# Nanobody substitutions against septation protein SpoVG

The starting design is a 115-residue nanobody (VHH) that sits mainly along an acidic helix of its target, septation protein SpoVG from unclassified Candidatus Omnitrophota.

Target sequence: MSKTMDIEVVDIRKINGEGNTRAFADLKVGEGLVVKGFTVMLGKRGVFVNMPRKVTKDGKWFDVVTPANEIIKRQIEEKVLEAYDRETDGVKN

Starting design: QLQLVESGGGLVQAGGSMRLSCAASRNIYLDRMGWHRQAPGKQRELVAKIFIATTDEADSVKGRFTISRDNTKNTVYLQMNSLKVEDTAVYYCAARDLGSPETYWGQGTQVTVSS

In silico complex, binder last:
Amino acid sequence: MSKTMDIEVVDIRKINGEGNTRAFADLKVGEGLVVKGFTVMLGKRGVFVNMPRKVTKDGKWFDVVTPANEIIKRQIEEKVLEAYDRETDGVKN
Amino acid sequence: QLQLVESGGGLVQAGGSMRLSCAASRNIYLDRMGWHRQAPGKQRELVAKIFIATTDEADSVKGRFTISRDNTKNTVYLQMNSLKVEDTAVYYCAARDLGSPETYWGQGTQVTVSS
């Protein structure tokens, strides 16, 4: 019923550090755009994905890319997390 | 806490098929799920793993075994086809959270392949 997008993770960069950001990912959308700066974040119940964000001088965060619906949001999250798993699973990749 | 319960094992003739199930006590959608096996006198070995839609099967079972999942039932499956006597082992379900090094194991289910 709802459509998925043609998306592909074209880069993923792990972050080794003490903060909650675990990786950055860049996604190719269709044939014409690369959207940069998705993040894999560590939370209390595991990892999750944030959309690309900017911060104002006042320290407020806002998303610069927003999924049009929950199906697209889930698709983005799944693609990013699958790429992250491939980069972090030392067993059989 | 996560509990895993395997089922579906038993005795099967060589060349036959069997499907193992692993029921989880909570949603496992974002867990790394896998099947391992341990034959008598051998070390436990990874047989297949699944994360979201990405699957991988060990070379020794590739083309014969398929891992899958049903997220609505919090269940992971191992479809085993063209079984060989060498596949005789205790099969264990395992889960690993992406954010934690901890591995949760089921109790195991025996698969015995007779010639």

Numbering runs sequentially along each chain, without an antibody scheme. Every structure and binding outcome here comes from computation rather than experiment.

The binder's CDR1 (Tyr29, Leu30, Arg32) and CDR2 (Phe51 to Thr54) meet the target helix between Arg74 and Thr88. Binder Lys49 and Arg96 pair with target Asp89 just beyond it, while binder Leu98 rests against target Val47 and Asp85. Each candidate alters the binder and is compared with the working design, the best so far.

1. What is the expected affinity change for the R96E variant? Result: A decrease. Arg96 in CDR3 forms a salt bridge with target Asp89, and the glutamate variant cannot be placed reliably. Facing one negative charge with another probably causes repulsion.

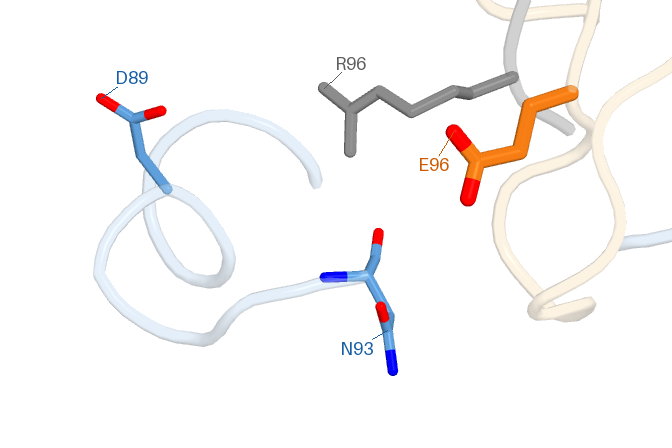
R96E beside target Asp89 and Asn93, with the old side chain gray, the new one orange and target residues blue. In every panel, a dashed line is a polar contact in that particular model; the text goes by what most predictions agree on, which may be fewer bonds.

2. In the computational model, does F51N tighten or loosen the complex? Result: It loosens it. Phe51 in CDR2 lies against target Leu81, Glu82 and Asp85, whereas asparagine yields no dependable arrangement. A small polar amide likely cannot replace the ring's broad packing surface.

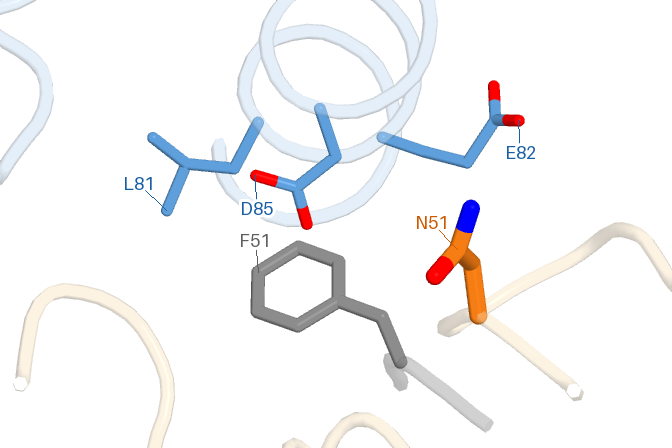
F51N with target Leu81, Glu82 and Asp85.

3. Is the predicted effect of R32W on affinity enhancing, neutral or detrimental? Result: Detrimental. Arg32 in CDR1 forms a salt bridge with target Asp85, hydrogen-bonds to Thr88 and touches Asp89. Tryptophan leaves the binder's placement uncertain, plausibly because a bulky, uncharged ring suits this acidic patch poorly.

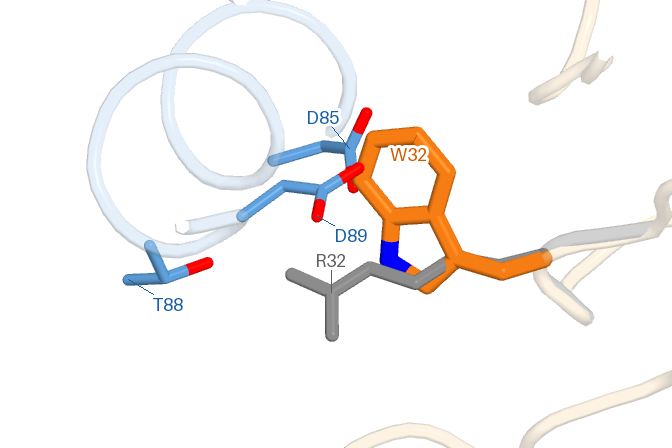
R32W overlaid on the earlier pose, with target Asp85, Thr88 and Asp89.

4. Would F51G strengthen the binder's modelled grip? Result: No, it weakens it. Glycine has no side chain to cover target Leu81, Glu82 and Asp85, and no convincing complex emerges. Lost packing is again the likely cause.

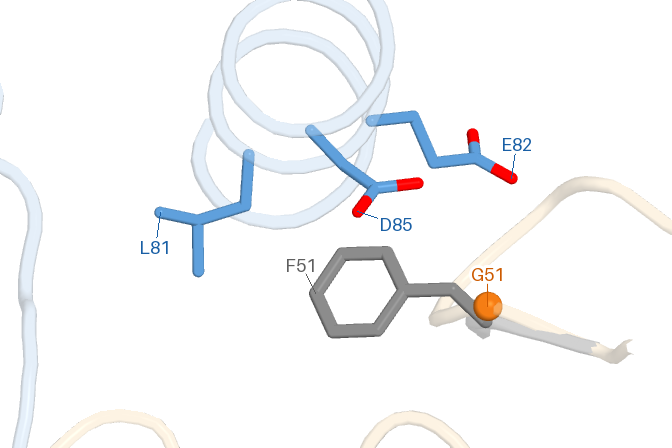
F51G overlaid on the earlier pose, with target Leu81, Glu82 and Asp85.

5. What affinity change is expected for G99D? Result: A large increase. Gly99 in CDR3 only grazes target Leu42 and Val47. Aspartate settles against Val47, and binder Glu57 gains a backbone hydrogen bond to target Asn93. These modest changes do not fully explain so large a gain. G99D is carried forward.

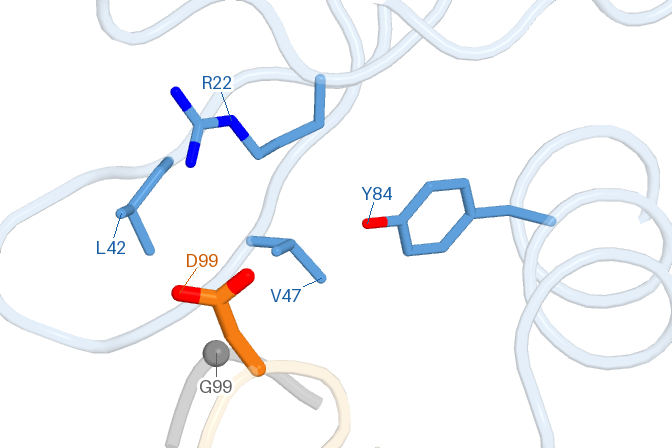
G99D with target Arg22, Leu42, Val47 and Tyr84.

6. Does A53H tighten or loosen the modelled complex? Result: It tightens it. Histidine keeps this CDR2 position's backbone hydrogen bond to target Glu82 and adds packing and a hydrogen bond with Glu78. Reaching an acid that alanine cannot probably explains the benefit. A53H joins G99D in the working design.

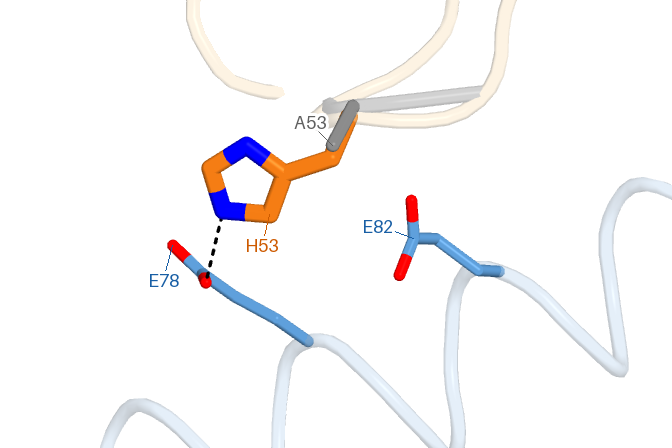
A53H with target Glu78 and Glu82.

7. Is Y29H enhancing, neutral or detrimental for computed affinity? Result: Detrimental. In CDR1, histidine preserves tyrosine's contacts with target Glu78 but loses the hydrogen bond to Arg74, perhaps through shorter reach. A new hydrogen bond from binder Asp99 to target Tyr84 apparently does not compensate.

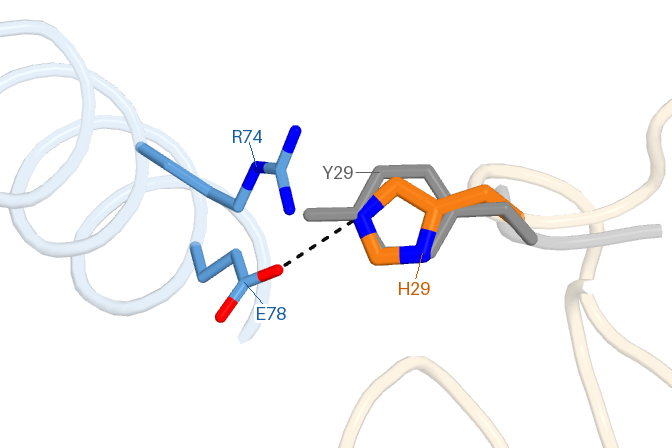
Y29H with target Arg74 and Glu78.

8. Would D99I strengthen the predicted grip? Result: No, it weakens it greatly. Binder Asp99 now rests on target Leu42, and isoleucine extends that packing to Val47 and Tyr84. However, binder Arg32 and Arg96 lose contacts with target Asp89, and binder Lys49 loses its hydrogen bond to the target's Val91 backbone. The extra hydrophobic packing seems to come at the expense of this polar network.

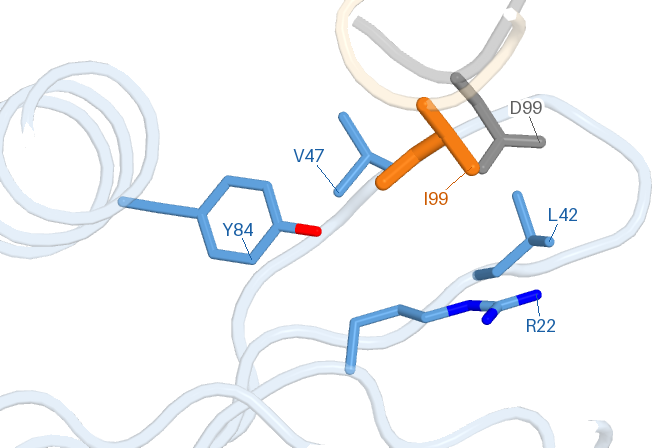
D99I with target Arg22, Leu42, Val47 and Tyr84.

9. What is the expected affinity change for F51K? Result: A large decrease. With lysine replacing the ring against target Leu81, Glu82 and Asp85, the binder has no trustworthy placement. Despite the nearby acids, positive charge appears to be no substitute for a flat hydrophobic surface.

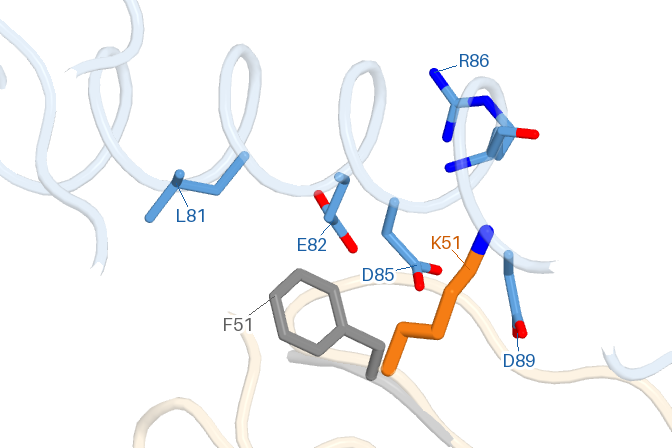
F51K overlaid on the earlier pose, with target Leu81, Glu82, Asp85, Arg86 and Asp89.

10. In the model, does R32K tighten or loosen the complex? Result: It loosens it sharply. Lysine forms salt bridges with target Asp85 and Asp89 but lacks arginine's hydrogen bond to Thr88. Binder Lys49 and Arg96 also lose contacts with target Val91, as does binder Asp99 with target Leu42. The shape of arginine's guanidinium group probably matters beyond its charge.

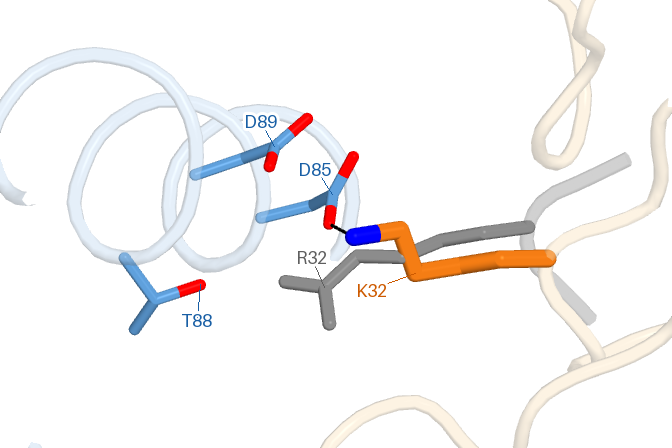
R32K with target Asp85, Thr88 and Asp89.

11. Is the predicted effect of I52K on affinity enhancing, neutral or detrimental? Result: Strongly detrimental. Ile52 in CDR2 nestles against target Glu78, Leu81 and Glu82, and the lysine variant cannot be positioned with confidence. This site seems to suit a branched hydrophobe that covers leucine and the glutamates' carbon stems.

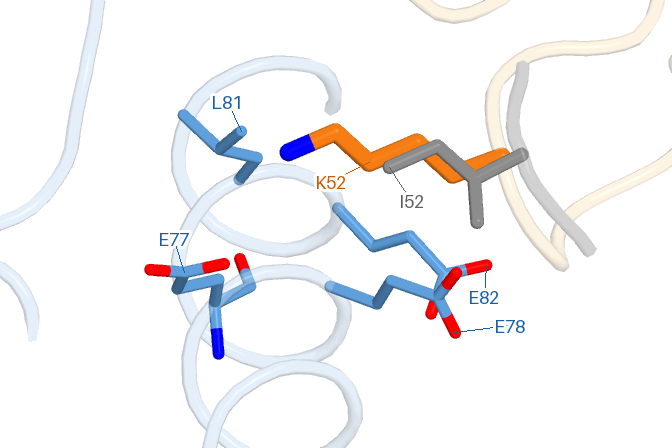
I52K overlaid on the earlier pose, with target Glu77, Glu78, Leu81 and Glu82.

12. Would F51Y strengthen the computed grip? Result: No, it weakens it substantially. Tyrosine touches the same target residues as phenylalanine, Leu81, Glu82 and Asp85, while binder Leu30 loses contact with target Leu81. The added hydroxyl may be hard to accommodate, but the contacts hardly explain the size of the drop.

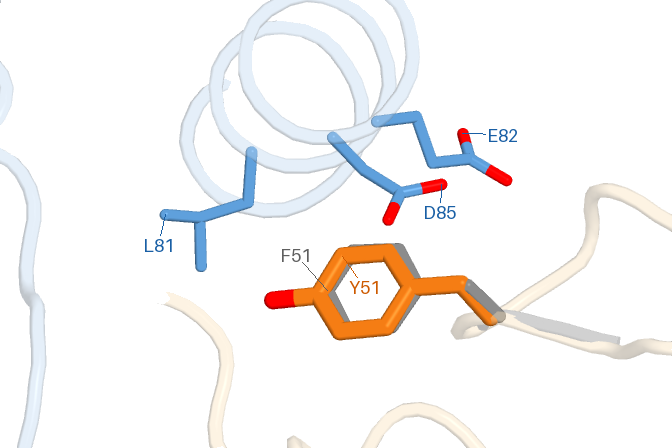
F51Y with target Leu81, Glu82 and Asp85.

13. What affinity change is expected for E57R? Result: None to speak of. This CDR2 position hydrogen-bonds to target Asn93 through its backbone with either residue, which likely explains why reversing the charge matters little. The working design keeps Glu57.

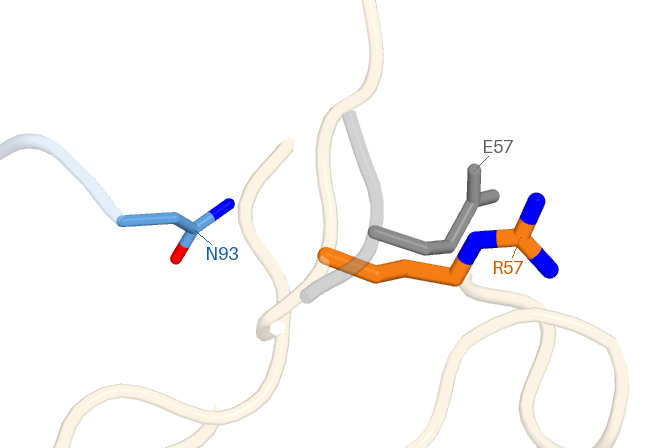
E57R with target Asn93.

14. Does L30K tighten or loosen the modelled complex? Result: It tightens it. In CDR1, lysine retains leucine's packing against target Leu81 while adding a salt bridge with Glu77 and a hydrogen bond to the Val47 backbone. Its carbon stem apparently does leucine's job while its charged tip finds new partners. L30K is carried forward.

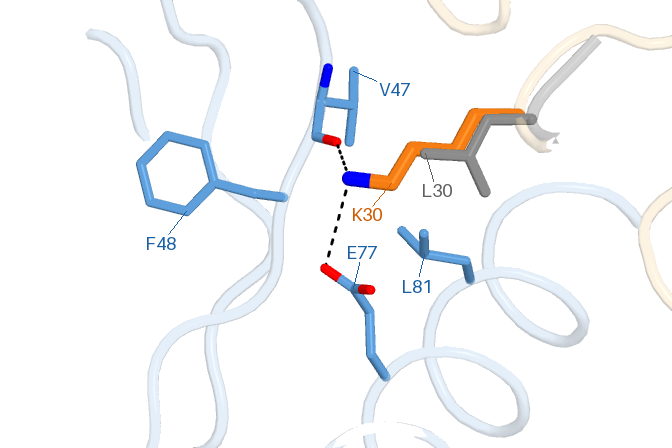
L30K with target Val47, Phe48, Glu77 and Leu81.

15. Is R96K enhancing, neutral or detrimental for predicted affinity? Result: Detrimental. Binder Arg96 pairs with target Asp89 and leans on Val91, whereas lysine holds no consistent contact. Binder Tyr29 also disengages from target Arg74. Arginine's longer reach and broader tip may be needed here.

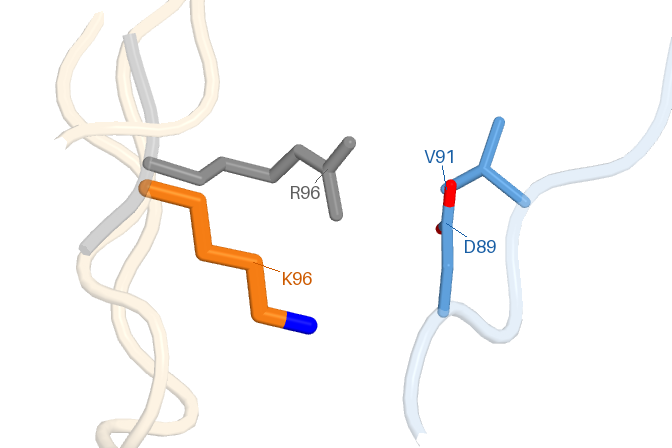
R96K with target Asp89 and Val91.

16. Would D99G strengthen the modelled grip? Result: No, it weakens it greatly. Binder Asp99 by now forms a salt bridge with target Arg22, hydrogen-bonds to Tyr84 and rests on Leu42, while glycine merely brushes Leu42 and Val47. Binder Lys49 and Arg96 also lose their bonds to target Val91 and Asp89, respectively. This suggests that aspartate helps anchor CDR3.

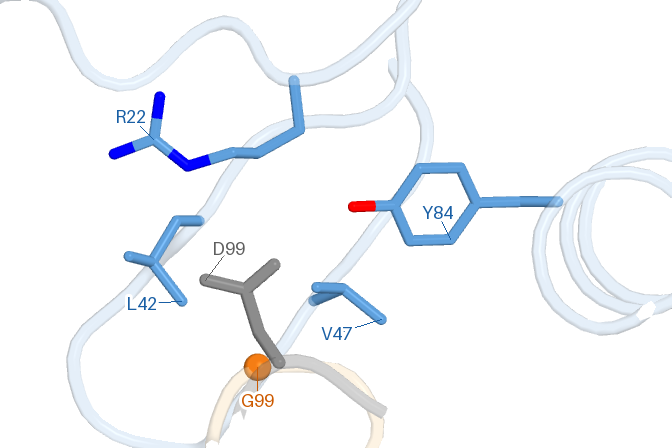
D99G with target Arg22, Leu42, Val47 and Tyr84.

The best design overall is L30K+A53H+G99D. It ranks far above the start, and its interface is predicted with confidence.

Final design: QLQLVESGGGLVQAGGSMRLSCAASRNIYKDRMGWHRQAPGKQRELVAKIFIHTTDEADSVKGRFTISRDNTKNTVYLQMNSLKVEDTAVYYCAARDLDSPETYWGQGTQVTVSS

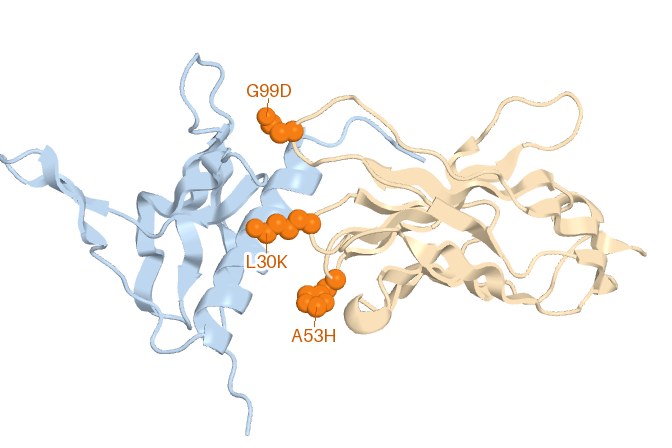
The whole final complex, with the target pale blue, the binder pale orange and the L30K+A53H+G99D side chains as orange spheres.

The predictions favor a hydrophobic center ringed by well-fitted polar groups. Binder Phe51 and Ile52 cover the helix around target Leu81, and Leu98 packs nearby. Arginines at binder positions 32 and 96, alongside Lys49, engage the target's Asp85 and Asp89 patch. Toward the helix's other end, the favored residues are hydrogen-bonding rings, binder Tyr29 and His53, against target Glu78, and binder Lys30 beside target Glu77. Binder position 99 does best with aspartate, which in the final model reaches target Arg22 and Tyr84.

The same predictions argue against shrinking Phe51 or adding a hydroxyl to it, putting lysine at binder position 51 or 52, shortening Tyr29 to histidine, replacing Arg32 or Arg96 even with lysine, and using glycine or isoleucine at 99. Although the target helix is acidic, added positive charge is favored among these candidates only where it finds a partner and preserves the existing packing.